Designing a nanobody against a DUF4154 protein

The target is a DUF4154 domain-containing protein from Caulobacteraceae, and the sequence used here may be a single domain of it. Its binding site is mostly helical, with some strand and loop residues alongside.

Target sequence: MLAGFSPVQAGDGAREIQVATRTLSFLDGGPTGKVVFAIVFDPSKPASVAEKDQVMAALGSGMAASGVTVVGKPVDISALSSAGDAGALYLTRGVNYAAAGAYAKSKKMLSISSDMACVQSGACVMSVAATPKVEIVVNSATAAAIGARFKAAFKMMIREI

Starting binder, a nanobody (VHH) of 126 residues: QVQLQESGGGLVAAGGSLRLSCAASGNTSSIRVMGWYRQAPGKERELVASITRNGGTKYADSVKGRFTISRDNAKNTVYLAMASLKPEDTAVYYCAAHVDVPEKTRNSVRFLEIYWGQGTQVTVSS

Here is the predicted structure of the unmutated complex.
Amino acid sequence: MLAGFSPVQAGDGAREIQVATRTLSFLDGGPTGKVVFAIVFDPSKPASVAEKDQVMAALGSGMAASGVTVVGKPVDISALSSAGDAGALYLTRGVNYAAAGAYAKSKKMLSISSDMACVQSGACVMSVAATPKVEIVVNSATAAAIGARFKAAFKMMIREI
Amino acid sequence: QVQLQESGGGLVAAGGSLRLSCAASGNTSSIRVMGWYRQAPGKERELVASITRNGGTKYADSVKGRFTISRDNAKNTVYLAMASLKPEDTAVYYCAAHVDVPEKTRNSVRFLEIYWGQGTQVTVSS
């Protein structure tokens, strides 16, 4: 019986990126000021493109939270090196999570998705949901692989796997 | 705005028990998670136990089987029953609450902010 699980609705990206932006304040040694998120999308996947568009619209000229301003940069999954010096990858639904995750690990970059499959596979450091309520899942092994440590206060608001 | 008041700390012999209380006041309807952290001298503050509005609990491995968190929703109060106390449990214990705070934007999402109590000392003598 799955009565204890609400279906996680696919977010439109706008609320999930707000959650992702807010989590940066919980990184030990995390960024202050302007941070670029590479919004990774697959142009062959309509859901991925739609999430990328919605995330970019939500970020606008910059989304401010807790001393950080996040600016989005769309990055085609086929050209991950164009992420450049981005502070994090945001992986839209349907991209090749394994490929993007391997890239993020090689660059010691935070990787975030709205899709729980990403964090469950270990390709993402975290996955976030905003609907029906805020949920944040962190893969501890993936966080360790990129040297990410989180402040203790974060522990009460996340699930670690 | 949420205010948190701890009580119940003190000195206790190893093997003994204590019960901590944390009463929340102010905008308590916005609280989603309450819990207890502790900080021993020279150490980082660590999560001990938490409880959600719906009763879901989480415990640090070091306290499982010995500590129990519970809540009284009518009083907006959480309790930490600590049994089989060890000298290693000596610390300042802080109540914490994560509350939903609305973002002041068009596409806002409610996000959790954290409020802290002042702390209550627990000392376990050997």

Residues are numbered sequentially along each chain, not by an antibody scheme. The site on the target includes a helical stretch from Arg15 to Phe26, a loop and strand from Lys133 to Ile136, and a largely helical stretch from Ala152 to Ile158. The nanobody meets it with its binding loops (CDR1, CDR2 and CDR3) and part of its framework.

None of these binders has been made or tested; all structures and binding effects are computed. Each mutant is built from and compared with the working design, meaning the best design so far.

Binder Lys58, in CDR2, hydrogen-bonds to the backbone of target Lys155 and Ile158. Is binding impaired by Lys58Trp?

Prediction: Yes, severely. The mutant has no reliable placement on the target, and Lys58 stays. A rigid indole ring probably cannot reach the backbone oxygens as lysine's flexible, amine-tipped chain does.

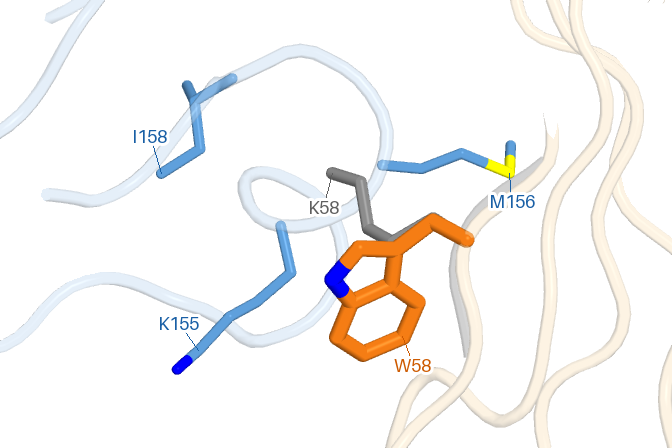
Lys58Trp laid onto the earlier pose, with the old side chain in gray, the new one in orange, and target Lys155, Met156 and Ile158 in blue. Only one of the repeated predictions is pictured each time, with dashes for its possible hydrogen bonds; the text goes by what most predictions agree on, which may be fewer bonds.

Binder Ala96, at the base of CDR3, only grazes target Met156. Is Ala96His a good idea or a bad idea for binding?

Prediction: A bad idea; binding drops sharply. No convincing complex forms in the model, so the substitution is discarded. There may be too little room for a ring beside the methionine.

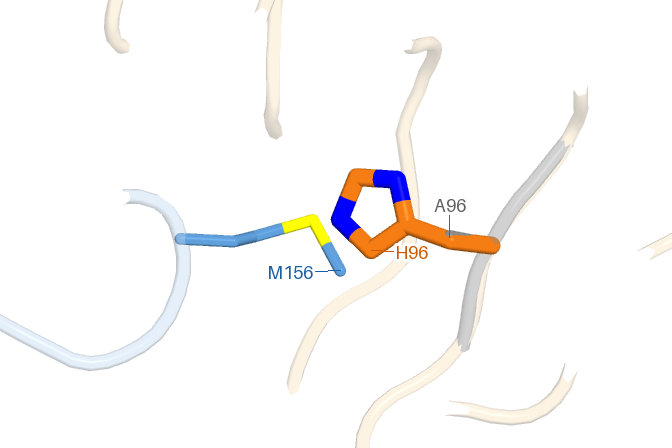
Ala96His laid onto the earlier pose, beside target Met156.

Binder Asp100, in CDR3, has no consistent contact with the target. Is binding gained or reduced with Asp100Gln?

Prediction: Gained. Gln100 rests against target Val134 and hydrogen-bonds to its backbone, although binder Phe111 loses its contact with target Arg22. Glutamine is longer than aspartate and can donate a hydrogen bond, which likely lets it engage this loop. Asp100Gln enters the working design.

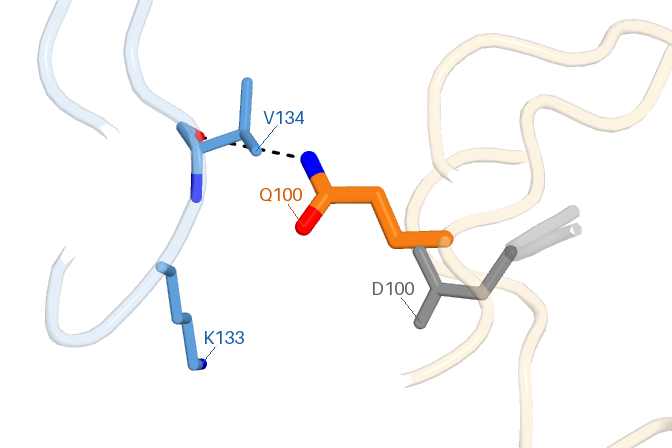
Asp100Gln with target Lys133 and Val134.

Binder Leu112, in CDR3, now lies against target Arg22 and Ile136 and has a backbone hydrogen bond with Arg22. Say we put Leu112Gln into the binder: gain, loss, or no real change in binding?

Prediction: A large loss. The binding position becomes uncertain, and leucine is kept. A polar amide is probably a poor partner for the hydrocarbon side chain of target Ile136.

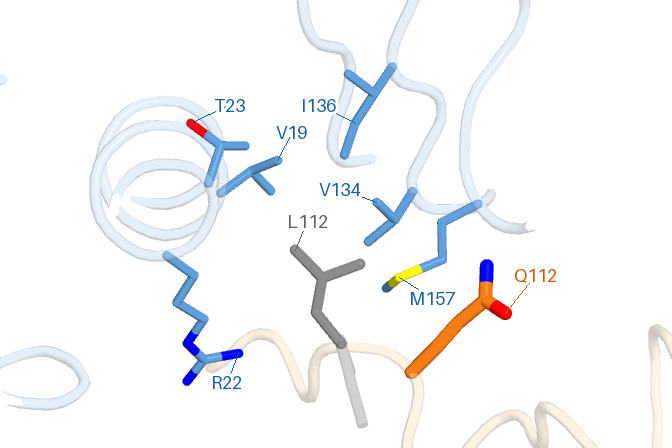
Leu112Gln with target Val19, Arg22, Thr23, Val134, Ile136 and Met157.

In the current working design, Ala96 of CDR3 sits snugly against target Met156. Does Ala96Trp impair binding?

Prediction: Yes, greatly. The model finds no dependable fit, so alanine remains. Tryptophan can be a good partner for methionine, but its failure alongside that of histidine suggests that space is the limit here.

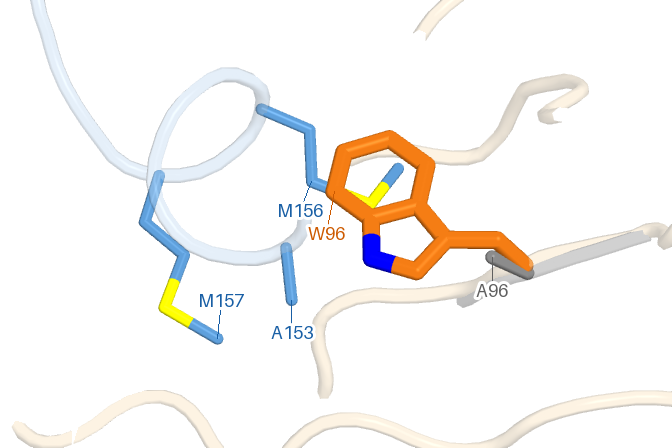
Ala96Trp laid onto the earlier pose, near target Ala153, Met156 and Met157.

Binder Glu103, in CDR3, makes only glancing contact with target Arg15. How about Glu103Gln: good or bad for binding?

Prediction: Bad; binding falls steeply. The mutant cannot be placed with confidence and is set aside. Removing a negative charge may weaken attraction to the arginine, though so light a contact does not explain so large an effect.

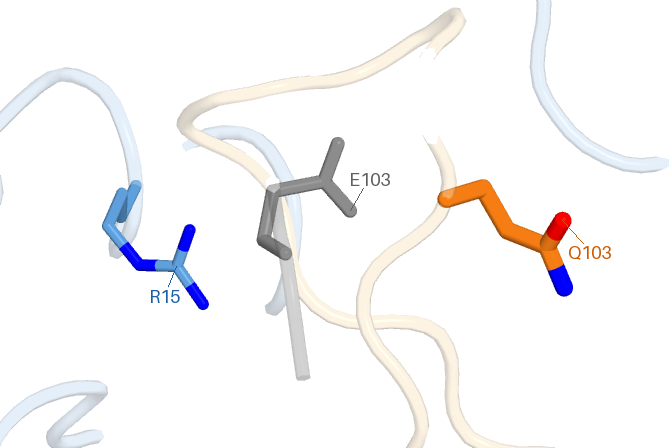
Glu103Gln laid onto the earlier pose, near target Arg15.

Binder Phe111, in CDR3, presses against target Gln18, Val19 and Val134. Does Phe111Leu strengthen binding or reduce it?

Prediction: It reduces it. Leu111 keeps no lasting contact with the target, so phenylalanine stays. Leucine is also hydrophobic, but it apparently lacks the reach and broad face needed to span the target's helix and loop.

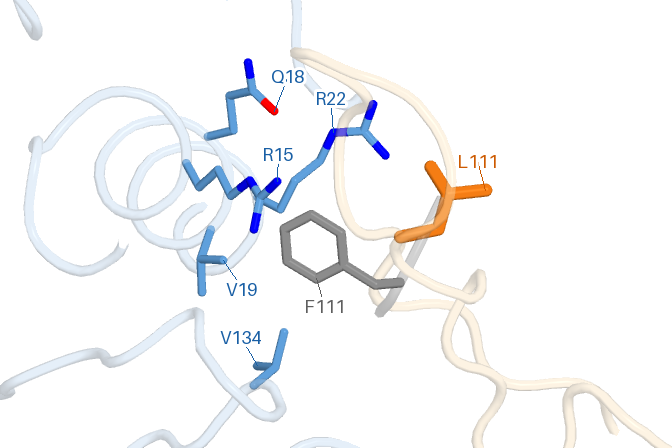
Phe111Leu with target Arg15, Gln18, Val19, Arg22 and Val134.

Binder Arg106, in CDR3, brushes target Arg15 and Gln18. Suppose we introduce Arg106Gly: gain, loss, or no real change?

Prediction: No real change. Gly106 has no regular partner on the target, and a backbone hydrogen bond with target Arg22 passes from binder Leu112 to Phe111. The side chain at 106 seems to contribute little. With no clear advantage to the mutant, the working design keeps Arg106.

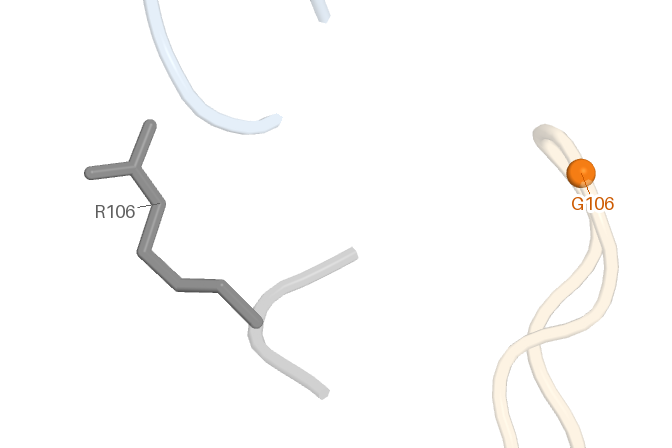
Arg106Gly, with the earlier binder laid onto the new pose and no target residue drawn.

Back at Leu112 in CDR3, the binder touches target Ile136 and Arg22, with a backbone hydrogen bond to the latter. Is binding impaired by Leu112Ile?

Prediction: Yes, badly. No trustworthy pose emerges, and the substitution is dropped. Isoleucine matches leucine in size and hydrophobicity but branches closer to the backbone. Taken with the glutamine result, this suggests that the position needs leucine's shape as well as its nonpolar character.

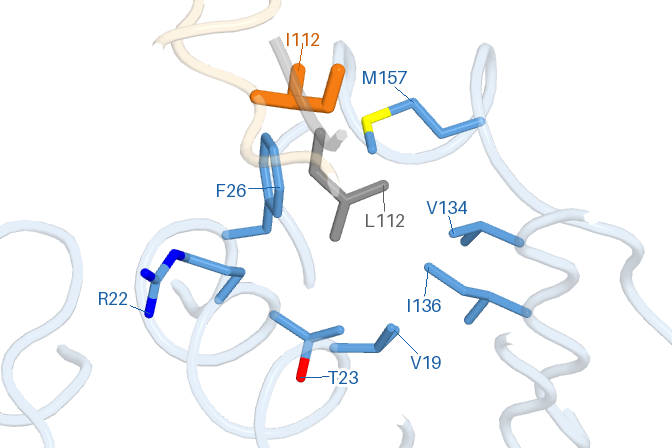
Leu112Ile with target Val19, Arg22, Thr23, Phe26, Val134, Ile136 and Met157.

Binder His98, in CDR3, leans on target Met156 and Met157. Is His98Glu a good idea or a bad one?

Prediction: A bad one; binding is far weaker. The mutant has no well-defined position on the target and is not kept. The likely cost is burying a negative charge against methionines, which cannot replace the water it gives up.

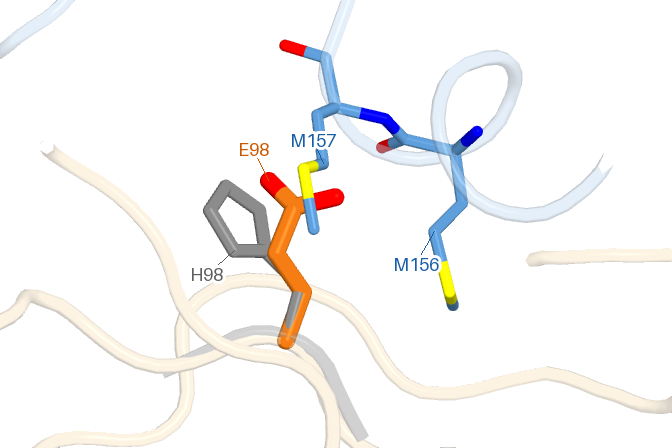
His98Glu laid onto the earlier pose, beside target Met156 and Met157.

Binder Val109, in CDR3, rests on target Gln18. Is binding gained or reduced with Val109Ile?

Prediction: Greatly reduced. The modelled complex becomes unreliable, so valine stays. Isoleucine is only one carbon larger, which may mean that the fit against this helix is tight, but the contacts do not establish the cause.

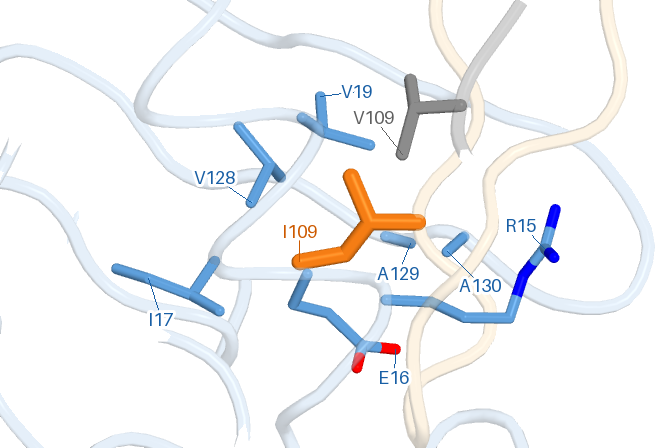
Val109Ile laid onto the earlier pose, with target Arg15, Glu16, Ile17, Val19, Val128, Ala129 and Ala130.

Binder Gly35, in CDR1, lies just within reach of target Met156. Say we build in Gly35Asn: gain, loss, or no real change?

Prediction: A heavy loss. The model cannot settle on a binding pose, and glycine is retained. Asparagine adds a polar side chain where there was none, possibly in space that the methionine needs.

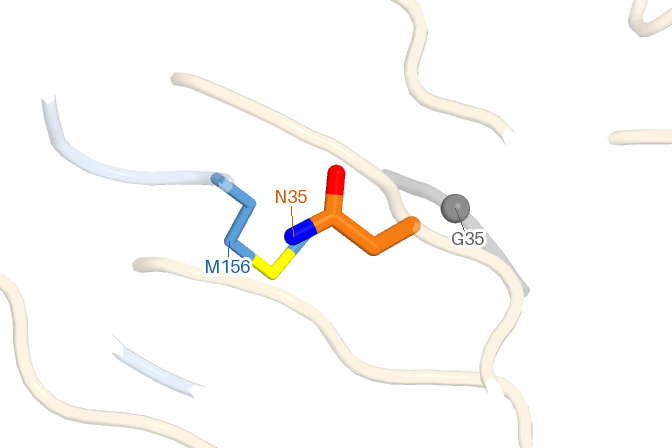
Gly35Asn laid onto the earlier pose, beside target Met156.

The working design still has His98 of CDR3 against target Met156 and Met157. Is binding impaired by His98Val?

Prediction: Not at all; it is greatly enhanced. Val98 touches the same methionines, and the binder shifts on the target. Framework Leu47 gains contact with target Met156, while target Arg15 gains a backbone hydrogen bond with binder Arg106 and a contact with binder Val109. In exchange, binder Phe111 leaves target Gln18, and binder Leu112 gives up both its packing and its hydrogen bond with target Arg22.

A compact, nonpolar side chain probably suits the methionines better than polar histidine or charged glutamate, and may let the surrounding interface settle more closely. His98Val joins Asp100Gln in the working design.

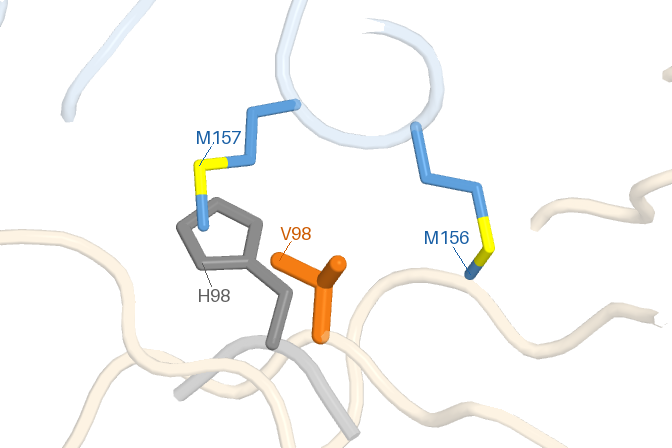
His98Val with target Met156 and Met157.

In the shifted pose, binder Phe111 of CDR3 nestles among target Val19, Arg22, Phe26, Val134 and Ile136. Is Phe111Ile a good move or a bad move for binding?

Prediction: A bad move; binding drops a long way. Ile111 makes no stable contact and the pose moves, costing binder Arg106 and Val109 their contacts with target Arg15, and Val109 its backbone hydrogen bond with target Gln18. As with leucine, a smaller aliphatic side chain seems unable to stand in for the ring. Phe111 stays.

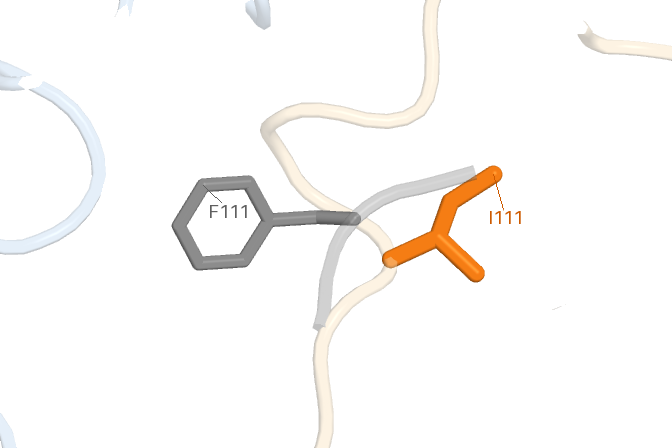
Phe111Ile, with the earlier binder laid onto the new pose and no target residue drawn.

Binder Gly35, in CDR1, still only skims target Met156. Does Gly35Pro raise binding or lower it?

Prediction: It lowers it drastically. No credible pose is found, and the mutant is discarded. Proline adds bulk, restricts the backbone and removes its amide hydrogen, so it may either crowd the methionine or distort the nanobody itself.

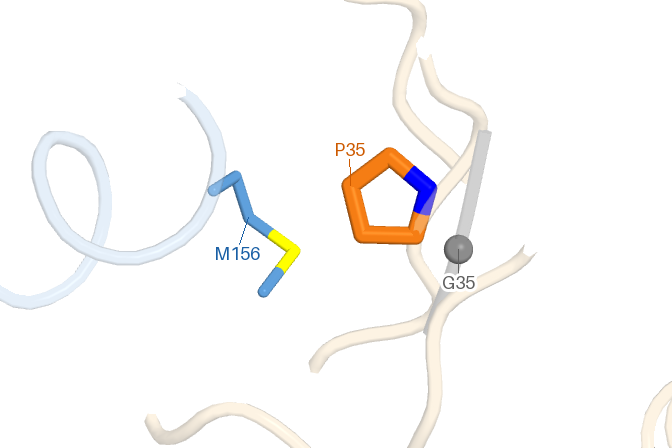
Gly35Pro with target Met156.

Binder Val109, in CDR3, now contacts target Arg15 and Gln18 and has a backbone hydrogen bond with Gln18. Suppose we make Val109Gly: gain, loss, or no real change?

Prediction: A large loss. The pose changes, leaving Gly109 in faint contact with target Ser66 and Gly67, outside the site. Binder Val33, Val98 and Leu112 pick up contacts with target Met157, Ala153 and Phe26, respectively. Binder Arg32 loses its hydrogen bond to the backbone of target Val134 and moves off target Lys133, ending both a packing contact and a close approach of like charges.

Glycine probably removes an anchor and loosens the loop. Since isoleucine also fares poorly, valine seems to be about the size this position needs, and it is kept.

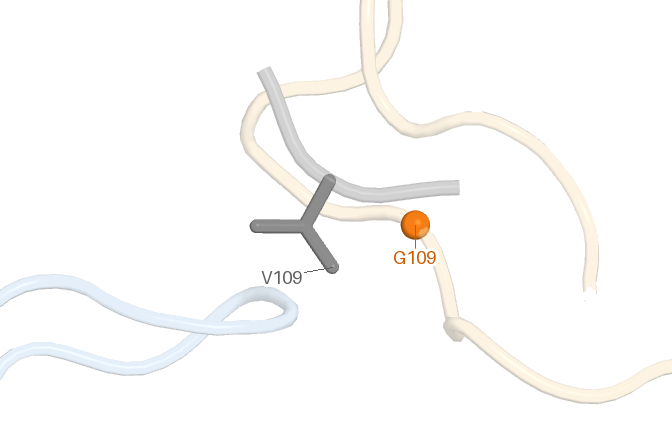
Val109Gly, with the earlier binder laid onto the new pose and no target residue drawn.

Binder Val33, in CDR1, sits against target Met156. Is binding impaired by Val33Thr?

Prediction: No, it is preserved at about the same level. Thr33 touches the same methionine, probably because threonine closely mimics valine's branched shape. Its hydroxyl brings no evident benefit, and the working design keeps Val33.

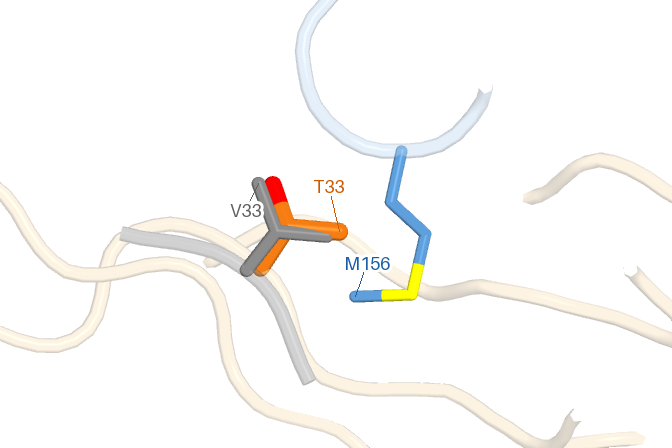
Val33Thr with target Met156.

Nearby in CDR1, binder Gly35 has its slight contact with target Met156. Is Gly35Ile a good idea or a bad idea for binding?

Prediction: A bad idea; binding falls sharply. The model gives no reliable arrangement of the two proteins, and glycine stays. Asparagine, proline and isoleucine differ widely in chemistry yet all fail, which suggests that there is little room for a side chain here.

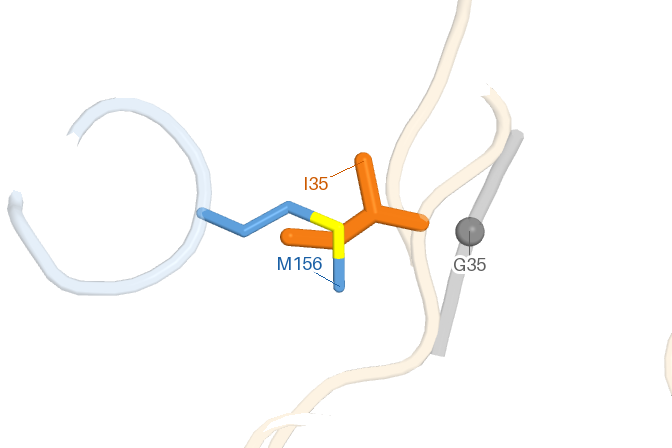
Gly35Ile laid onto the earlier pose, beside target Met156.

The best design overall is His98Val/Asp100Gln. It is predicted to bind far better than the starting nanobody, and its interface is modelled with confidence.

Final sequence: QVQLQESGGGLVAAGGSLRLSCAASGNTSSIRVMGWYRQAPGKERELVASITRNGGTKYADSVKGRFTISRDNAKNTVYLAMASLKPEDTAVYYCAAVVQVPEKTRNSVRFLEIYWGQGTQVTVSS

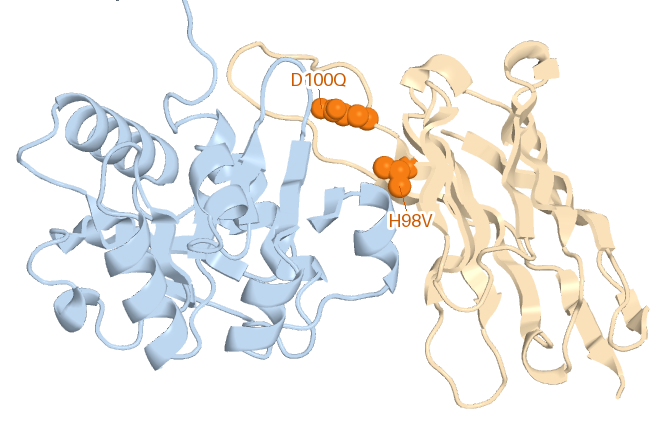
The whole final complex, with the target in pale blue, the binder in pale orange and the His98Val/Asp100Gln side chains as orange spheres.

What does this target want from a binder? The predictions favor a close, largely nonpolar fit around target Met156 and Met157. Binder Val33, Tyr37, Leu47, Ser50, Ala96 and Val98 surround Met156, while Val98, Leu112 and Ile114 cover Met157. Position 98 does best with a compact hydrophobic side chain, position 33 accepts valine or threonine, and positions 35 and 96 are best left as glycine and alanine.

Toward the target's Arg15 to Phe26 helix and the neighboring Val134, the predictions favor specific shapes in CDR3: valine at 109, an aromatic ring at 111 and leucine at 112. They also favor hydrogen bonds to the target's backbone, from binder Gln100 to Val134 and from binder Lys58 to Lys155 and Ile158. Binder Arg32 and Tyr37 make similar bonds, though no mutant tests them. Binder Glu103 is worth keeping for reasons that remain unclear, whereas the side chain at 106 appears dispensable in the pose where it is changed.

The changes to avoid, by these predictions, are added bulk at binder positions 35 and 96, a negative charge at 98, and a large ring in place of Lys58. Even conservative hydrophobic swaps at 109, 111 and 112 are expected to weaken binding.